# Minibinder mutations against a TlpA family reductase

A loop tryptophan, directly before a cysteine, is the landmark of this site on the TlpA family protein disulfide reductase from Carboxylicivirga. The binder is a helical protein of 64 residues.

Target sequence: MKRMVLSLFVLTGFFTHAYSQQVEEVTVRQLLQRVNQQNDSVYVVNFWATWCGPCVEELPVFSADELHQNQKHLKVLLVSLDFKSQKEKTLIPFIRQKKMEQEVLLLNERNPNDWVDLIHPSWSGAIPATVIYKNSSSVFHEGELNLHELKELIKTIHH

Starting binder: GLFKRLLRIVKEMPEYEGLSEEEAEDFVLLVWGMAMPPELSEEDTDEQLEEIIRKYYEKFKEAQ

The two are predicted to dock like this:
């Protein structure tokens, strides 16, 4: 009898945990811990928001089939600057409506003077912006990218 | 820095008195992210920064 009750609680806990993690909130430190790992992955980090027209127009570039072909180690992280208070009302419905396939994170930071330079010393904080990470190296771009430009930027991280 | 200066200016602008602290911070973050260089500068006067802030208020309301 007691063993069945324990198994039921474990299953219930797993279901509720998985449901609540639809969009992970991250600090810049947490983001950097993920992308600065020593492995074969190339991380494409794009900073965007639903309220940023140029960012939204750029989103299809990061999910393009051509980008991901022969790029098994390519990992895209779409880091949203949407307001935390609007996560449920705006960000999550936007992700569903656009059928976004790449991982979306919500940035949990406030004062840009505290974190923008940690991403890249050349960044003004304006969006869209993209950083490519591989091992200890990074390459930065501020502004929109088309697919050709993004592929060229990725090539530069390989040296 | 420029963020704190923008936040102070937003809080002092009469048309934005109704914004909470969090809403004012969100508004300044949106202005920062939308105003591509060279539009925003530490060399701008407070009056110039007020004009830039007003330019983005409609977008901020839409983002609420």
């Amino acid at each position: 009898m007691k063993r069945m009750v324990l198994s039921l609680f474990v299953l219930t806990g797993f279901f509720t945990h998985a449901y609540s993690q639809q969009v992970e909130e991250v600090t810049v430190r947490q983001l950097l811990q993920r992308v600065n790992q020593q492995n074969d992955s190339v991380y494409v980090v794009n900073f965007w928001a639903t309220w940023c027209g140029p960012c939204v127009e750029e989103l299809p570039v990061f999910s393009a089939d051509e980008l991901h072909q022969n790029q098994k180690h390519l990992k895209v992280l779409l880091v949203s600057l949407d307001f935390k208070s609007q996560k449920e009302k705006t960000l999550i419905p936007f992700i569903r409506q656009k059928k976004m396939e790449q991982e979306v994170l919500l940035l949990n930071e406030r004062n840009p003077n505290d974190w923008v330079d940690l991403i890249h010393p050349s960044w003004s904080g304006a969006i869209p912006a993209t950083v490519i990470y591989k091992n200890s190296s990074s390459v930065f771009h501020e502004g929109e990218l088309n697919l050709h430009e993004l592929k060229e930027l990725i090539k530069t991280i390989h040296h | 820095g420029l963020f704190k200066r923008l936040l102070r200016i937003v809080k002092e602008m009469p048309e934005y008195e109704g914004l909470s602290e969090e809403e004012a911070e969100d508004f300044v973050l949106l202005v920062w992210g939308m105003a591509m260089p060279p539009e925003l500068s530490e060399e701008d006067t407070d009056e110039q920064l007020e004009e830039i802030i007003r330019k983005y208020y409609e977008k901020f309301k839409e983002a609420q």

All structures and outcomes here are computed predictions, not measurements. Each round mutates the template, meaning the best design so far, and is compared with it.

## 1. F3->Y and K59->Q

Predicted binding, given F3->Y and K59->Q, rises. In helix 1, Y3 keeps the phenylalanine's contacts with target N111 and P112. In helix 3, K59 lay against target W51, whereas Q59 hydrogen-bonds to its backbone. That bond may outweigh the contact lost between binder L29 and target P112, though neither mutation is tested alone. Both enter the template.

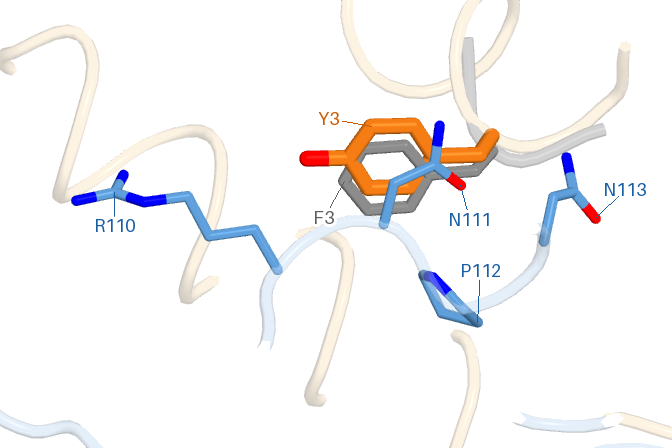
F3->Y near target N111 and P112, with the old side chain gray, the new one orange and target residues blue. Only one of the repeated predictions is pictured each time, with dashes for its possible hydrogen bonds; some don't hold up in repeat predictions, and the text doesn't count them.

## 2. L29->F and L30->D

Predicted binding for the L29->F, L30->D variant is far weaker than the template's, and the binder cannot be placed reliably. In the template's helix 2, L29 only grazes the target around P112, while L30 rests on target W51 and F83. A charge against those rings is probably costly, and F29 may add crowding.

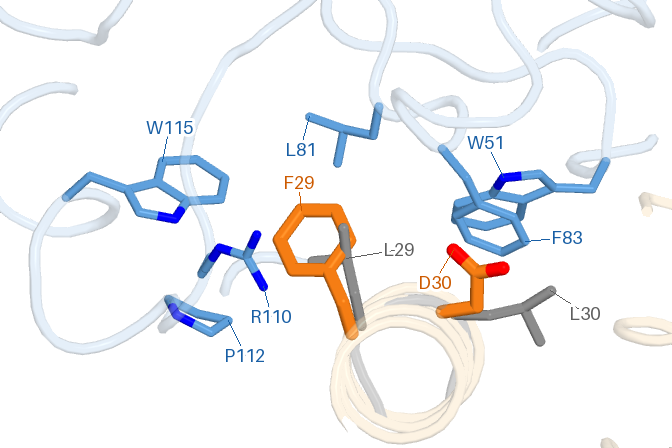
L29->F and L30->D laid onto the template's pose, near target W51, F83 and P112.

## 3. Y3->N and L30->V

After Y3->N and L30->V, the binder is expected to lose much of its affinity, and its pose is uncertain. Asparagine offers no ring to target P112, and valine has less reach than leucine toward target W51 and F83. Either could be responsible.

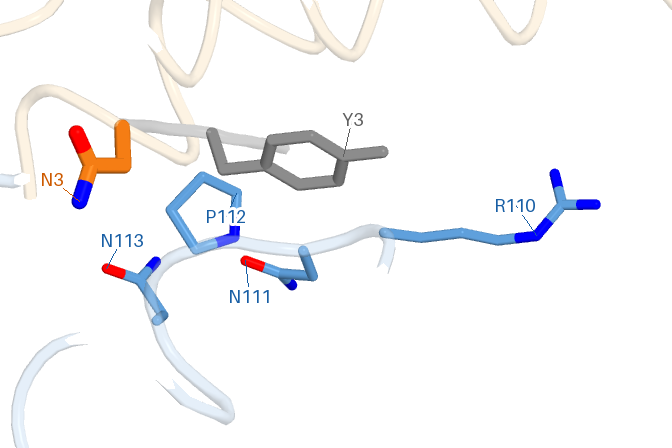
Y3->N laid onto the template's pose, near target N111 and P112.

## 4. G1->D and G33->V

G1->D with G33->V makes predicted binding stronger. At the N-terminus, where glycine had no stable contact, D1 touches and hydrogen-bonds to target N113. In helix 2, V33 keeps glycine's backbone hydrogen bond with target I127 and adds a side chain against target W51, L81 and I127, apparently filling a hydrophobic hollow. Binder L29 also regains target P112. The credit is shared, and both mutations join the template.

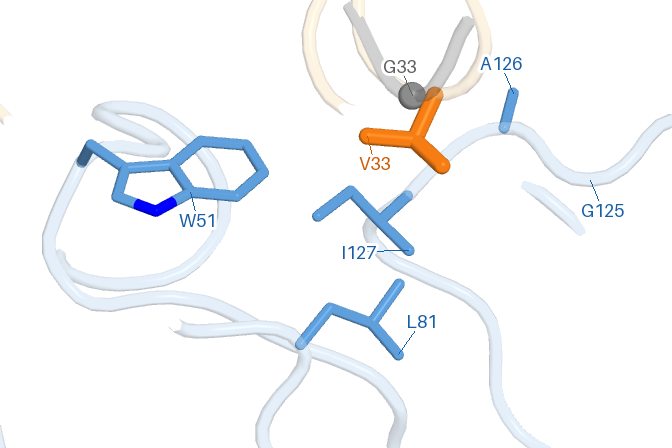
G33->V among target W51, L81 and I127.

## 5. V33->I and A63->L

Modelled binding, given V33->I and A63->L, drops sharply. I33 still meets target W51 and I127 but loses L81 and the backbone bond. L63, in helix 3, touches target W51 and F83 as alanine did. Binder W32 and Q64 find new contacts, but L30, W32 and M34 lose those with target F83, S124 and C52, respectively. The extra bulk may unseat helix 2.

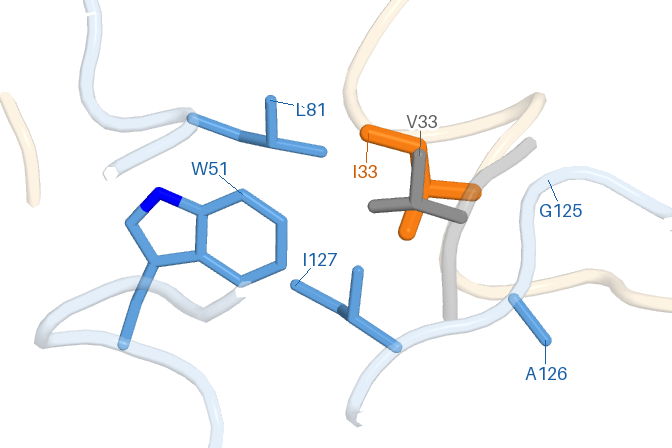
V33->I among target W51, L81 and I127.

## 6. L30->A and Q59->F

Predicted affinity for the L30->A, Q59->F variant is lower than the template's. A30 still reaches target W51 and F83, with less surface to offer. F59 cannot make glutamine's side-chain hydrogen bond and only brushes target W51. Binder D26 gains a bond to the backbone of target K84, but the bonds to target S124 and I127 disappear, suggesting a shifted helix.

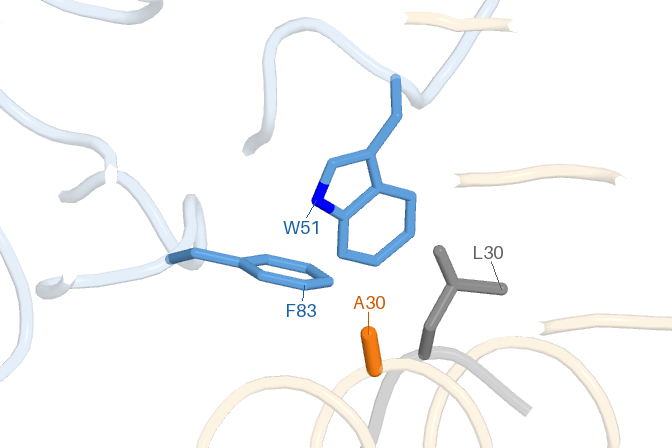
L30->A beside target W51 and F83.

## 7. L29->I and V33->L

After L29->I and V33->L, the binder shows a predicted loss in affinity. I29 contacts target R110 instead of P112. L33 keeps all of valine's partners and the backbone bond, so the contacts do not reveal whether its extra size matters.

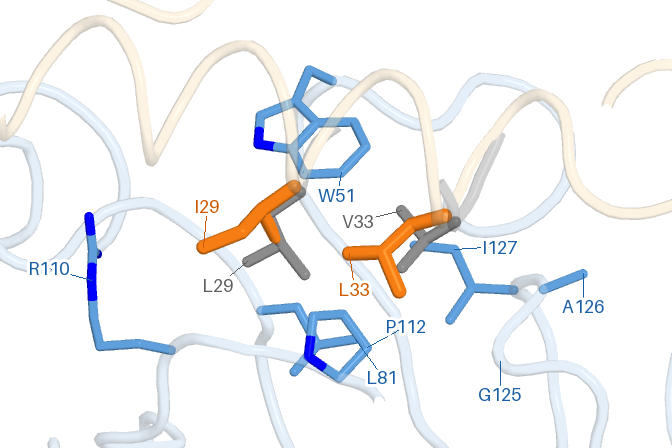
L29->I and V33->L near target W51, L81, R110, P112 and I127.

## 8. D26->R and M34->W

D26->R with M34->W makes predicted binding much weaker, leaving no trustworthy pose. In the template's helix 2, D26 lies against target F83, and M34 against target W51 and C52. A rigid indole may not fit where flexible methionine does, and arginine brings a positive charge near target K84.

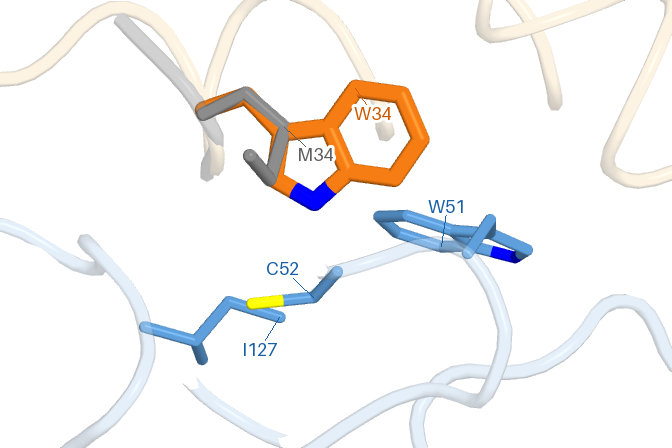
M34->W laid onto the template's pose, near target W51, C52 and I127.

## 9. D26->M and F60->W

Computed binding, given D26->M and F60->W, falls steeply. M26 keeps target F83 and adds Q86. In helix 3, however, W60 has no lasting target contact, whereas F60 met F83. Binder L30, W32 and M34 lose touch with target F83, G125 and C52, respectively. The larger side chains may disturb how both helices sit.

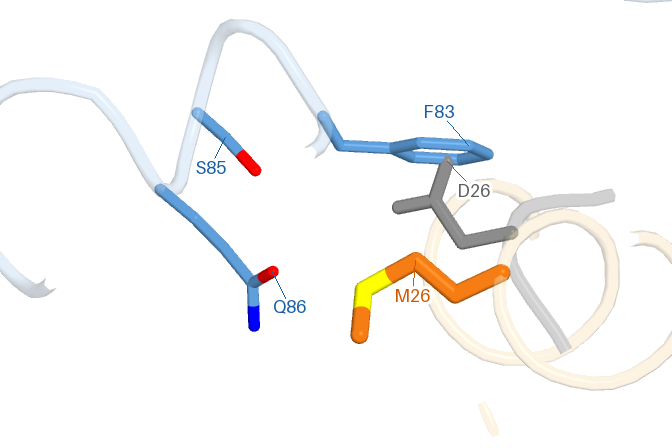
D26->M near target F83, S85 and Q86.

## 10. D26->S and M36->R

Predicted binding for the D26->S, M36->R variant is weaker than the template's. S26 still touches target F83, and R36, in the loop after helix 2, still touches target A126. Binder W32 loses its bond to the backbone of target S124. Arginine may suit a small nonpolar partner less than methionine does, but the cause is unclear.

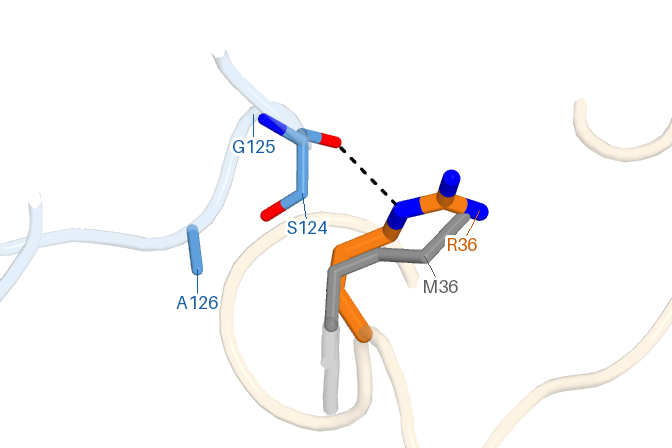
M36->R near target S124, G125 and A126.

## 11. E25->H and L30->E

After E25->H and L30->E, the binder is expected to show a large loss in affinity. In helix 2, H25 touches target R110 without glutamate's salt bridge. E30 puts a carboxylate against target W51 and F83, and binder A63 loses W51. A new salt bridge from binder D26 to target K84 apparently cannot compensate.

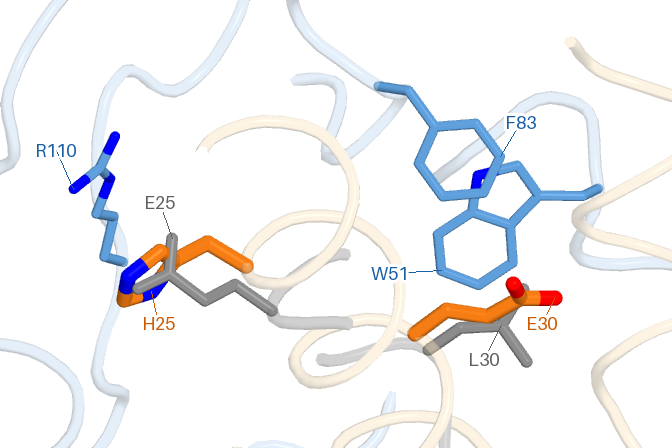
E25->H and L30->E near target R110, W51 and F83.

## 12. Y3->M and D26->W

Y3->M with D26->W makes modelled binding far weaker, and no dependable pose emerges. Methionine removes the ring that lay against target N111 and P112, while tryptophan may be too large beside target F83. Without a reliable structure, both explanations are tentative.

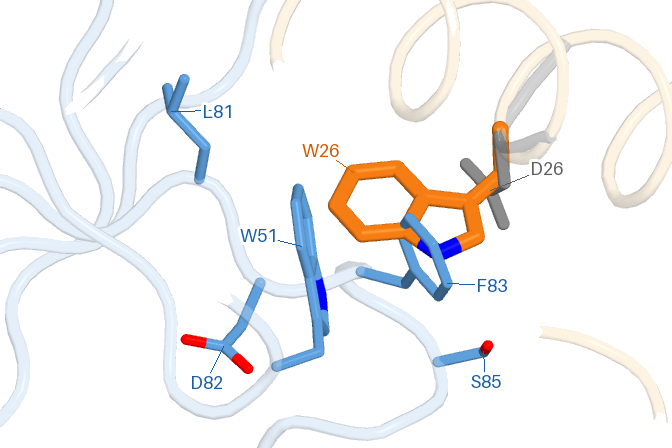
D26->W laid onto the template's pose, near target W51, F83 and S85.

## 13. D1->G and V33->L

Predicted binding, given D1->G and V33->L, drops heavily. G1 loses the hydrogen bond to target N113 and hardly reaches it. L33 again keeps valine's contacts, but binder W32 loses target S124 and G125. The fall exceeds that of round 7, which also has L33. This hints that D1 matters, although that variant carries I29 too.

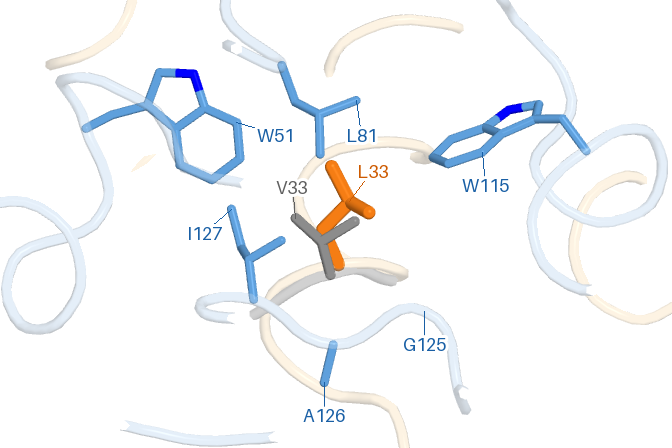
V33->L among target W51, L81 and I127.

## 14. D26->E and M34->F

Computed affinity for the D26->E, M34->F variant is below the template's. E26 keeps target F83 and adds a hydrogen bond to S85. F34 keeps target W51 but loses C52. The bonds from binder V33 and Q59 to the backbones of target I127 and W51 also vanish. As in round 8, a ring at position 34 may fit poorly.

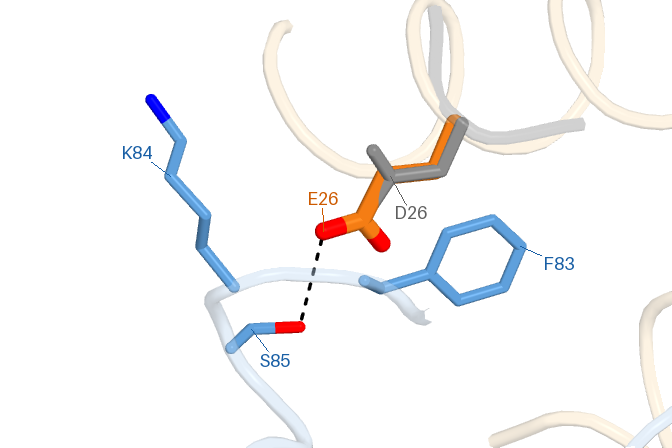
D26->E near target F83, K84 and S85.

## 15. W32->Y and Q64->G

After W32->Y and Q64->G, the binder is predicted to have about the template's affinity. In helix 2, Y32 keeps target P112 but gives up tryptophan's contact with G125 and its bond to the S124 backbone. The C-terminal residue only skims target Q86 and K89 in either form. The S124 bond thus seems dispensable, so its loss alone probably does not explain earlier drops. The template is unchanged.

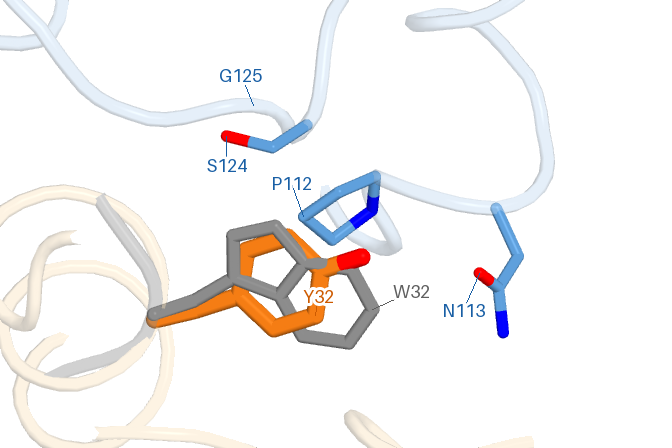
W32->Y near target P112, S124 and G125.

## 16. Y3->I and D26->N

Y3->I with D26->N makes predicted binding weaker. I3 keeps target P112 but trades N111 for N113, where binder D1 loses some contact. N26 still touches target F83, without aspartate's charge. The missing ring, the missing charge or both may be responsible.

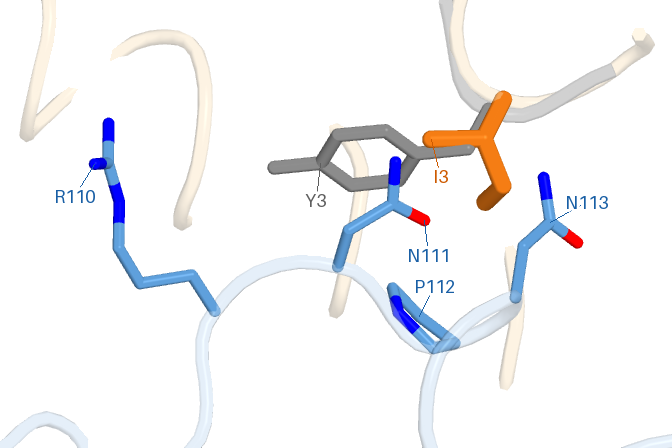
Y3->I near target N111, P112 and N113.

## What the target wants

The best design is the template from round 4, carrying G1->D, F3->Y, G33->V and K59->Q. Its modelled interface is confident, and its predicted binding is stronger than the starting binder's.

Final binder: DLYKRLLRIVKEMPEYEGLSEEEAEDFVLLVWVMAMPPELSEEDTDEQLEEIIRKYYEQFKEAQ

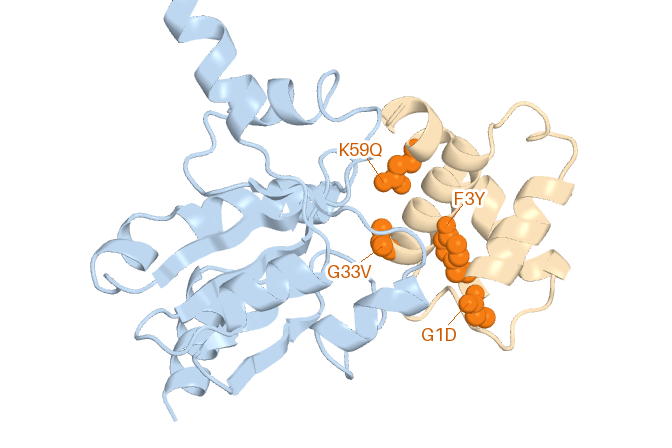
The final complex, with the target pale blue, the binder pale orange and side chains that differ from the start as orange spheres.

The predictions favor a closely fitted nonpolar surface around target W51 and F83, supplied by binder L30, V33, M34, F60 and A63. Position 33 does best with valine, which reaches target L81 while its backbone bonds to target I127. Binder M34 covers target C52, and M36 meets target A126. Near target P112, the predictions favor L29 and aromatic rings at binder positions 3 and 32, with tryptophan and tyrosine apparently both acceptable at 32.

Among polar residues, they favor binder D1 for target N113, E25 for target R110 and Q59 for the backbone of target W51. Every variant replacing binder D26 fares worse, although its contact with target F83 does not explain why.

The predictions argue against acidic or smaller residues at binder position 30, rings at 34, extra bulk at 33, 60 or 63, and loss of the ring at 3. All mutations were made in pairs, so each single-position preference remains an inference.